Designing an antibody against a bacterial YcgL domain-containing protein

This site on a bacterial YcgL domain-containing protein is crowded with acidic side chains, interspersed with small polar residues and tyrosines. A binder must displace water from these groups and offer enough in return.

Target sequence: MSYAICLNNEGYAASLEPRKLYELLPDNDTKARGMLRVVDESGEDYLYPAKMFAPLQLPENLEAALKAA

Starting antibody Fv: VH: QVHLVQSGSELKKPGASVKVSCKASGYTFTTKYRKWVRQAPGQGLEWMGWISPEGVKPAYAQGFTGRFVFSLDTSVDTAFLEISSLKTEDTGIYYCATNEYSYDGNSYYSSTFLRVWGRGTLVTVSS VL: QSVLTQPPSASGTPGQSVNISCSGSSSKMDFIDIYWYQQLPGTAPKLLIYRNKYRPSGVPDRFSGSKSDTSASLAISGLRSEDEADYYCATRDPNESALLFGGGTKLTVL

Modelled complex:
Amino acid sequence: MSYAICLNNEGYAASLEPRKLYELLPDNDTKARGMLRVVDESGEDYLYPAKMFAPLQLPENLEAALKAA
Amino acid sequence: QVHLVQSGSELKKPGASVKVSCKASGYTFTTKYRKWVRQAPGQGLEWMGWISPEGVKPAYAQGFTGRFVFSLDTSVDTAFLEISSLKTEDTGIYYCATNEYSYDGNSYYSSTFLRVWGRGTLVTVSS
Amino acid sequence: QSVLTQPPSASGTPGQSVNISCSGSSSKMDFIDIYWYQQLPGTAPKLLIYRNKYRPSGVPDRFSGSKSDTSASLAISGLRSEDEADYYCATRDPNESALLFGGGTKLTVL
Repeated sequence: MSYAICLNNEGYAASLEPRKLYELLPDNDTKARGMLRVVDESGEDYLYPAKMFAPLQLPENLEAALKAA
Repeated sequence: QVHLVQSGSELKKPGASVKVSCKASGYTFTTKYRKWVRQAPGQGLEWMGWISPEGVKPAYAQGFTGRFVFSLDTSVDTAFLEISSLKTEDTGIYYCATNEYSYDGNSYYSSTFLRVWGRGTLVTVSS
Repeated sequence: QSVLTQPPSASGTPGQSVNISCSGSSSKMDFIDIYWYQQLPGTAPKLLIYRNKYRPSGVPDRFSGSKSDTSASLAISGLRSEDEADYYCATRDPNESALLFGGGTKLTVL
């Protein structure tokens, strides 16, 4: 599981906060090009434009700690 | 393996209050959120909103921003819906629900949108 | 507001197939995730299909979902009397932090 920081929330202010970390889910759908599947503030996933985020690669133990928080 | 157990039916008069509980049991890592859905008699499903401990602040759908209050007691994994100043049009079944993640075994991993539902709490408001 | 439109009713005979449609207002459905729920009489809704076409474990493969540019469809093959229920499509509206349910389709098995 990967994470990304939201760079801007234009058009999605109810679901995303800028400079907040969000979980990414894999998406093998052919319509996912240029998109990231993000678990947003609602705890549900949605396809967002990839340009809205900066992906991060975290060590496994940090990932586990973030899930537990 | 996650279960949501809701409190029993309520019969109330207009102007009273009711508090519905929704307790999670089993593995709760992904069940911190509680989503609420109403179904009036003979009607379809109606989204009410959600609460999570991390947000602290609940999110309410339009039409539920007044007399409806979500709360969460994380010490006992129980969410509450309180409705004040009850009206007869508040009669209906109130469901709590949450998401769960599912693996397909080949790195395919997704939230299964409102997979876990309580059985519902019937609230009847009559004069 | 956004609206998911379903026919109010559908019918079929045992052993046959039925399709239940779900369409958005005037927007393209390319990036919209559609979920399908079955509600048997007197019970809570049950998730049948997530993300347009995937089945959670325990849902038989005679239930299938698909989506085009303009609509989504739930297909039920090998229709059985116990499939008589209300069926709802649903989607996220992240602009409102809301979930949107369709109006529901009552399926009768004749």

All structures here are computed, and the binding outcomes are judged from those models rather than measured. Numbering is sequential along each chain. Antibody residues are marked heavy or light, and all others belong to the target. Each candidate is built on and compared with the reference, the best design so far.

What does light Glu96→Ile do in CDR-L3?

Prediction: affinity rises, and this candidate becomes the reference. Both side chains only graze target Ala14, so the contacts do not explain the gain. Removing a negative charge near an acidic target may help.

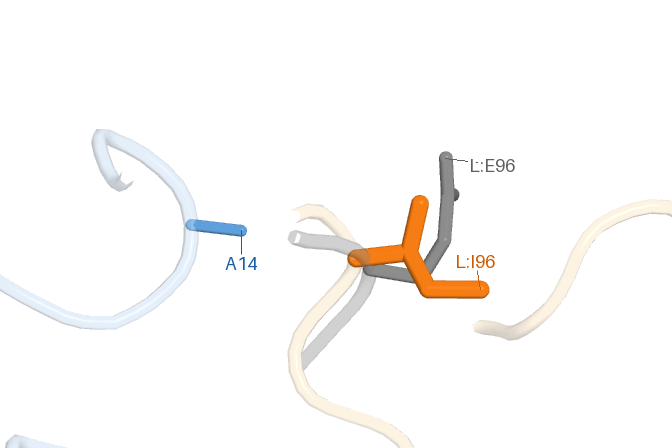
Light Glu96→Ile beside target Ala14, with the old side chain gray, the new one orange and the target blue. Dashes in these pictures mark polar contacts in a single prediction; a bond that most other predictions lack is treated as absent in the text.

What follows from heavy Tyr33→Arg + light Asp33→Tyr + light Arg51→Trp?

Prediction: affinity falls sharply. In the reference, heavy Tyr33 lies against target Glu41, Ser42 and Gly43, while light Asp33 and light Arg51 form salt bridges with Arg37 and Asp27, respectively. The candidate cannot be placed reliably, and losing any of these contacts could be responsible.

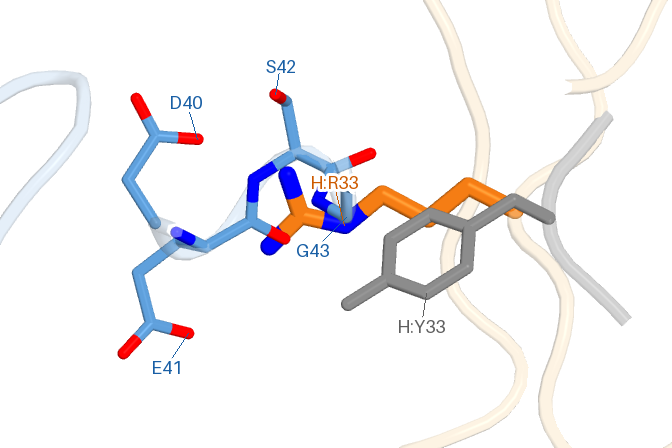
Heavy Tyr33→Arg laid onto the earlier pose, with target Asp40 through Gly43.

How does heavy Tyr33→Trp + heavy Phe113→Lys + light Arg92→Tyr fare?

Prediction: affinity rises, and all three mutations enter the reference. Heavy Trp33 keeps the old contacts and adds a hydrogen bond to the Ser42 backbone. Heavy Lys113 still rests against Glu44 but now forms salt bridges with it and Asp45. Light Tyr92 exchanges a salt bridge with Asp40 for a hydrogen bond and covers Asp40, Ser42, Glu44 and Tyr46. Rings bearing hydrogen-bond donors may suit this polar surface, though this candidate cannot apportion the credit.

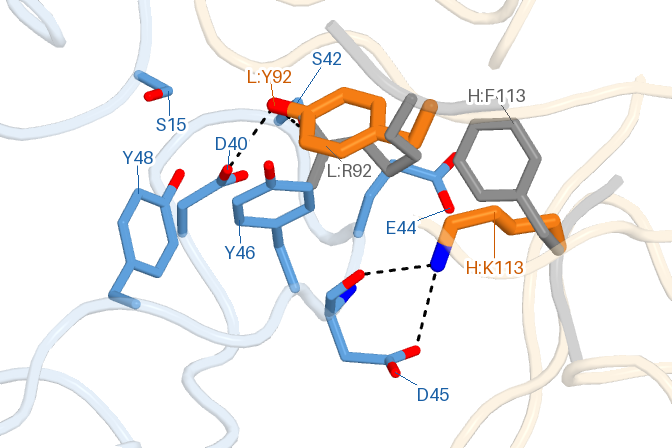
Light Arg92→Tyr + heavy Phe113→Lys, with target Asp40, Ser42, Glu44, Asp45 and Tyr46.

What about heavy Phe29→Thr + heavy Ser110→Gln + light Asn95→Asp + light Ile96→Val?

Prediction: affinity holds about level, and the reference stays. Neither heavy position makes lasting contact before or after. Light position 95 still brushes Gly11, Tyr12 and Ala14, and light position 96 still brushes Ala14. Such marginal contact probably explains the tolerance.

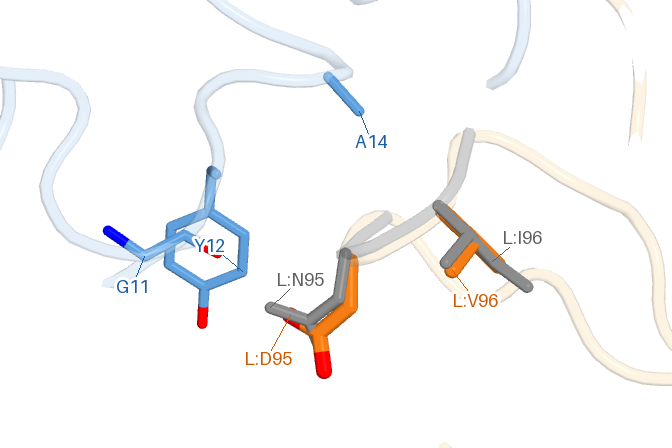
Light Asn95→Asp + light Ile96→Val, with target Gly11, Tyr12 and Ala14.

What comes of heavy Glu54→Arg + heavy Ser111→Gly + light Pro94→Arg + light Ser97→Gly?

Prediction: a large fall in affinity. Light Arg94 gains a hydrogen bond to Tyr12 but gives up proline's contact with Tyr46 and its backbone hydrogen bond to Ser15. Light Gly97 loses Ala14, while heavy position 111 remains marginal. The CDR-L3 losses may outweigh any relief from removing the charge of heavy Glu54 near Glu41.

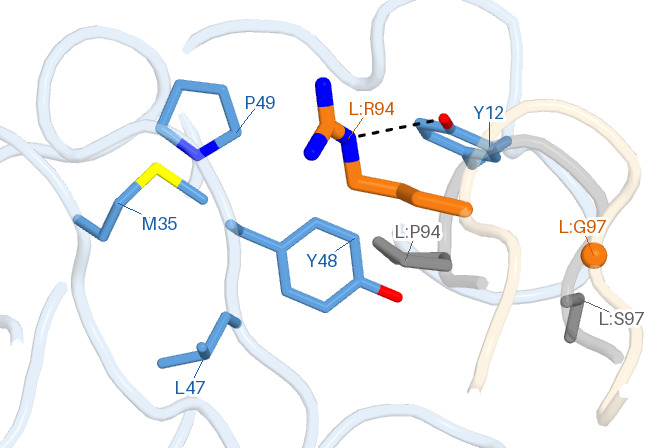
Light Pro94→Arg + light Ser97→Gly near target Tyr12 and Tyr48, with the old binder laid onto the new pose.

How does heavy Trp33→Met + heavy Lys35→Gln + light Ser97→Gln compare?

Prediction: affinity falls steeply. In the reference, the two CDR-H1 residues hydrogen-bond to the target backbone at Glu41 and Ser42, heavy Lys35 pairs with Glu44, and light Ser97 touches Ala14. Losing the ring and the positive charge is a plausible cause, but no dependable structure emerges to support it.

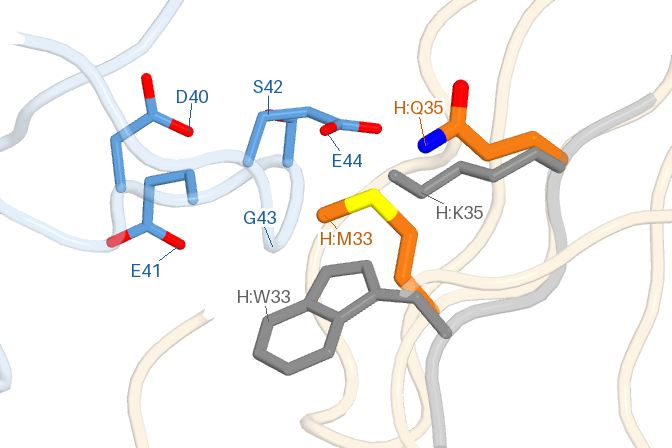
Heavy Trp33→Met + heavy Lys35→Gln laid onto the earlier pose, with target Asp40 through Glu44.

What does heavy Asn99→His do in CDR-H3?

Prediction: affinity is essentially unchanged, and the mutation is not kept. Histidine retains the hydrogen bond to the Gly43 backbone and leans against that residue, but loses the bond to Glu44. Light Ser97 gains one to Ser15, so the changes may cancel.

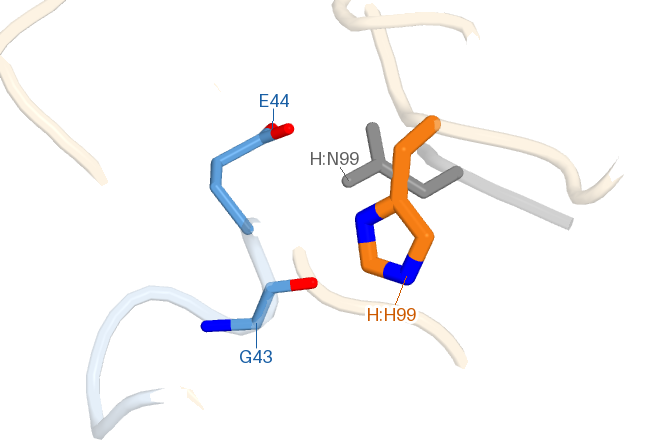
Heavy Asn99→His, with target Gly43 and Glu44.

What happens with light Ile32→Phe + light Tyr35→Phe + light Pro94→Gly + light Asn95→Ser?

Prediction: little change in affinity, so the reference stands. Light Gly94 loses proline's packing against Tyr12, Tyr46 and Tyr48 but preserves the backbone hydrogen bond to Ser15. Light Phe32 now meets Tyr46 and light Ser95 meets Tyr12, perhaps compensating. Light position 35 loses only a faint contact with Asp45.

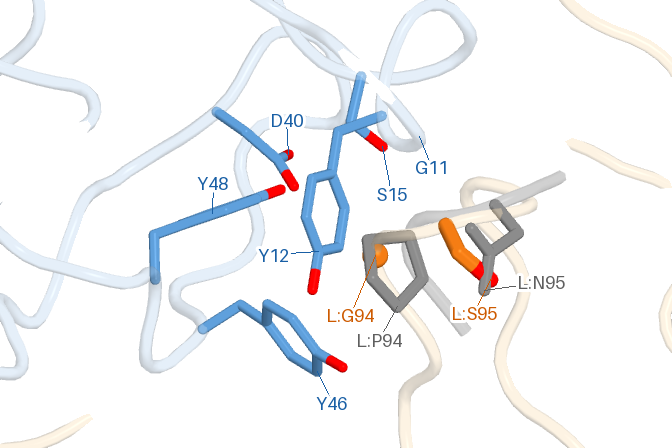
Light Pro94→Gly + light Asn95→Ser, with target Tyr12, Ser15, Tyr46 and Tyr48.

What does the reversion light Tyr92→Arg do?

Prediction: affinity falls a long way. Arginine regains its salt bridge with Asp40 and bonds to Ser15, but loses the Ser42 hydrogen bond and lies against Glu44 alone. This single mutation isolates tyrosine's value in this reference, suggesting that broad ring contact outweighs an extra charge pair here.

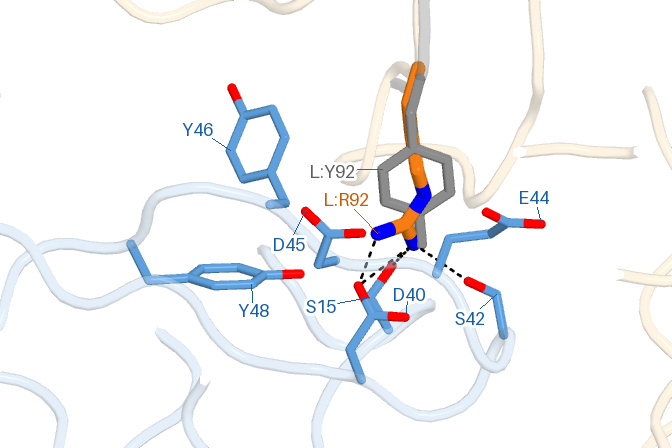
Light Tyr92→Arg, with target Ser15, Asp40, Ser42, Glu44 and Tyr46.

What results from heavy Ser52→Lys + heavy Tyr109→Asn + heavy Lys113→Ile + light Leu99→Met?

Prediction: affinity rises, making this the new reference. Three previously idle positions engage: heavy Lys52 forms a salt bridge with Glu41 and bonds to its backbone, heavy Asn109 bonds to the Asn28 backbone, and light Met99 rests on Glu44. Heavy Tyr101 also reaches Glu23, and heavy Thr112 meets Val39. Together these gains apparently outweigh the two salt bridges lost at heavy position 113.

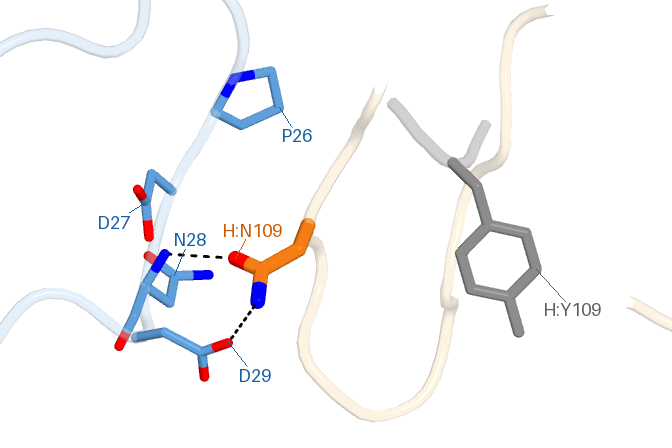
Heavy Tyr109→Asn near target Pro26 through Asp29, with the old binder laid onto the new pose.

How does heavy Lys32→Val + heavy Ser110→Ile + light Pro94→Phe + light Ser97→Asn fare?

Prediction: affinity falls sharply. In the reference, heavy Lys32 grazes Ala69, heavy Ser110 touches Pro26, light Ser97 touches Ala14, and light Pro94 sits among three target tyrosines. Phenylalanine may be too bulky there, but the candidate's placement is too uncertain to tell.

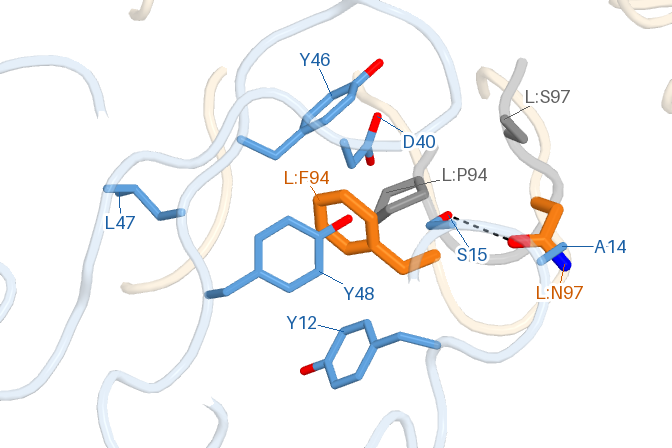
Light Pro94→Phe + light Ser97→Asn, with target Tyr12, Ala14, Ser15, Tyr46 and Tyr48.

What does heavy Thr112→Val do in CDR-H3?

Prediction: affinity falls far below the reference. Threonine touches Val39 and makes hydrogen bonds with Asp45 and the Gly43 backbone. Valine has a methyl in place of the hydroxyl and keeps none of these contacts. The antibody shifts, and heavy Trp33 and heavy Lys35 each lose a bond to the target backbone. Since the two side chains are similar in size, the hydroxyl probably anchors the loop.

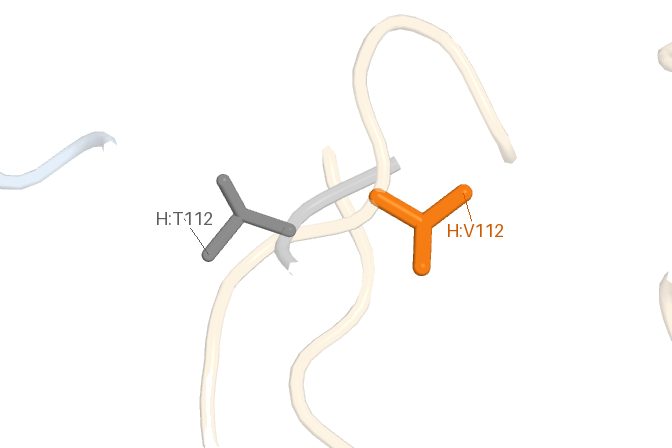
Heavy Thr112→Val, with the old binder laid onto the new pose and no target residue close enough to draw.

What about light Asn95→Val?

Prediction: affinity stays about the same, as does the choice of reference. Either side chain lies against Tyr12, suggesting that this contact needs no amide. Light Met99 loses touch with Glu44 at no evident cost.

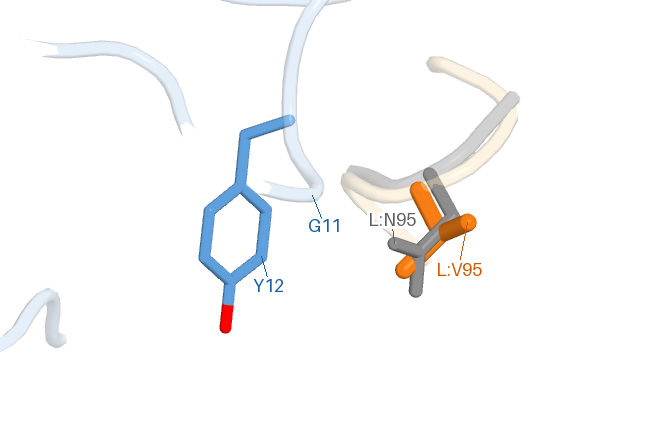
Light Asn95→Val, with target Gly11 and Tyr12.

What follows from heavy Trp50→Leu + heavy Lys52→Arg + heavy Glu54→Asn + heavy Thr112→Asp?

Prediction: affinity falls. Heavy Leu50 keeps Ser42 but loses Glu41, heavy Arg52 touches Glu41 without the salt bridge, and heavy Asn54 removes a like charge nearby. Heavy Asp112 disengages, possibly repelled by Asp45. The antibody shifts, with heavy Tyr101 moving from Glu23 to Leu25 and Asp45. No single mutation can be blamed.

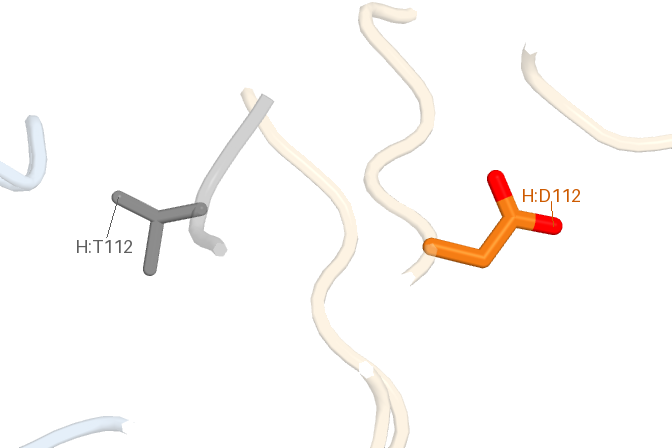
Heavy Thr112→Asp, with the old binder laid onto the new pose and no target residue within drawing range.

How does heavy Phe29→Ser + heavy Ser110→Thr + heavy Thr112→Val + light Tyr54→Asn compare?

Prediction: a steep fall in affinity. Heavy Thr110 trades contact with Pro26 for a hydrogen bond to Asp45, while heavy position 29 and light position 54 have little or no contact to lose. The antibody shifts and sheds the same CDR-H1 bonds as with heavy Thr112→Val alone, making that mutation the likely cause.

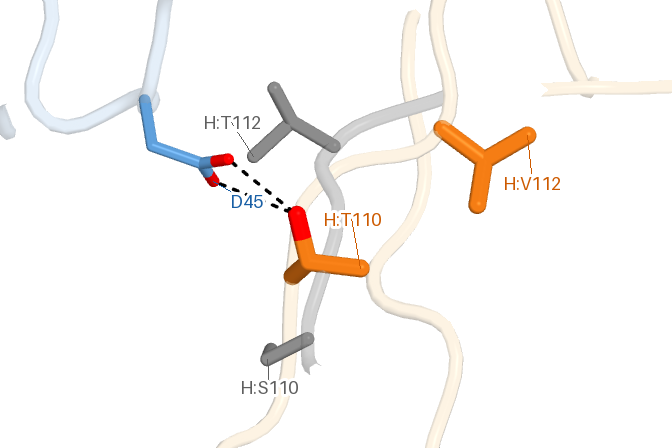
Heavy Thr112→Val + heavy Ser110→Thr near target Asp45, with the old binder laid onto the new pose.

What happens with light Asn95→Ile?

Prediction: affinity barely moves, and the reference is retained. Isoleucine keeps the Tyr12 contact, and light Met99 again leaves Glu44. Extra hydrophobic bulk seems to offer no net benefit here.

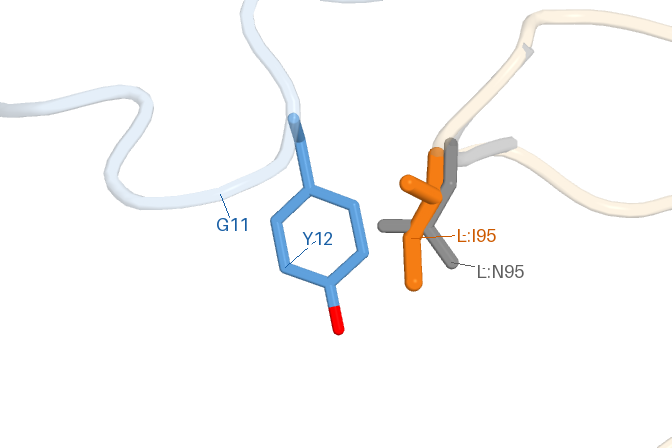
Light Asn95→Ile, with target Gly11 and Tyr12.

What does heavy Trp50→Gln do in CDR-H2?

Prediction: affinity falls greatly. Glutamine bonds to the Ser42 backbone but loses the ring's packing against Glu41 and Ser42. The antibody moves, breaking bonds from heavy Trp33 and heavy Lys35 to the target backbone. The broad indole probably braces this stretch in place.

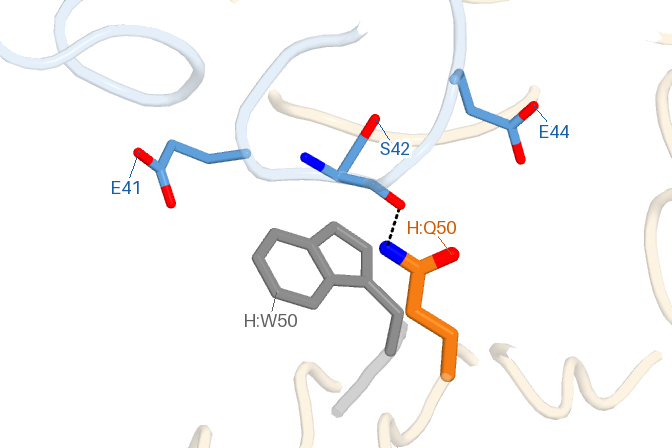
Heavy Trp50→Gln, with target Glu41, Ser42 and Glu44.

What comes of light Pro94→Gln?

Prediction: a large fall in affinity. Proline touches Tyr12, Tyr46 and Tyr48 while its backbone bonds to Ser15, whereas glutamine yields no trustworthy arrangement. Candidates with arginine or phenylalanine here also fare badly, yet the one with glycine holds level, suggesting limited room.

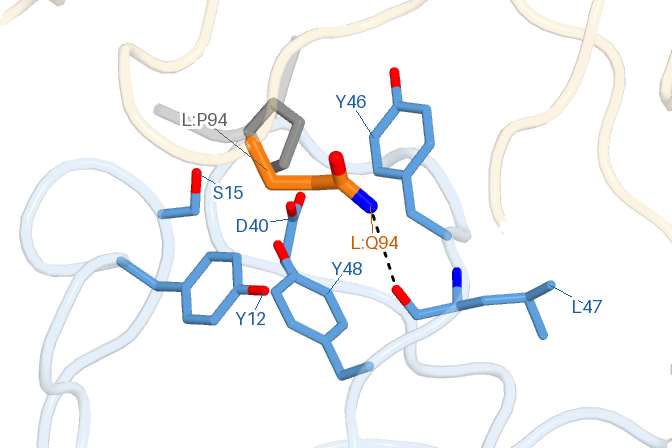
Light Pro94→Gln, with target Tyr12, Ser15, Tyr46 and Tyr48.

The best design overall is the tenth candidate, with predicted affinity far above the start and a confidently modelled interface. It carries heavy Tyr33→Trp + heavy Ser52→Lys + heavy Tyr109→Asn + heavy Phe113→Ile + light Arg92→Tyr + light Glu96→Ile + light Leu99→Met.

Final sequence: VH: QVHLVQSGSELKKPGASVKVSCKASGYTFTTKWRKWVRQAPGQGLEWMGWIKPEGVKPAYAQGFTGRFVFSLDTSVDTAFLEISSLKTEDTGIYYCATNEYSYDGNSYNSSTILRVWGRGTLVTVSS VL: QSVLTQPPSASGTPGQSVNISCSGSSSKMDFIDIYWYQQLPGTAPKLLIYRNKYRPSGVPDRFSGSKSDTSASLAISGLRSEDEADYYCATYDPNISAMLFGGGTKLTVL

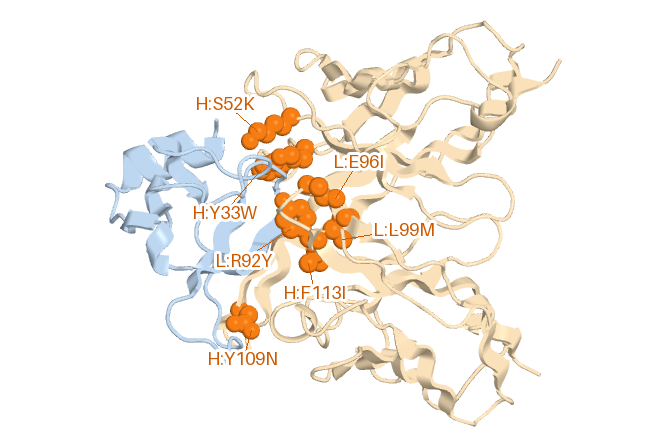
The whole final complex, with the target pale blue, the binder pale orange and side chains that differ from the start as orange spheres.

The predictions favor a binder that surrounds target Asp40 through Tyr46 with aromatic rings and well-placed hydrogen bonds. Single mutations give the clearest support for tyrosine at light 92, tryptophan at heavy 50, the threonine hydroxyl at heavy 112 and compact proline at light 94. Grouped mutations lend weaker support to heavy Trp33, to lysines at heavy 35 and 52 facing Glu44 and Glu41, and to the salt bridges from light Asp33 and light Arg51. At the edge, light 95 accepts several side chains, and light 96 does better with isoleucine than glutamate.

The predictions disfavor large side chains at light 94, loss of the hydroxyl at heavy 112 and loss of the ring at heavy 50. They also argue against trading light Tyr92 for arginine, however attractive a positive charge looks on so acidic a site.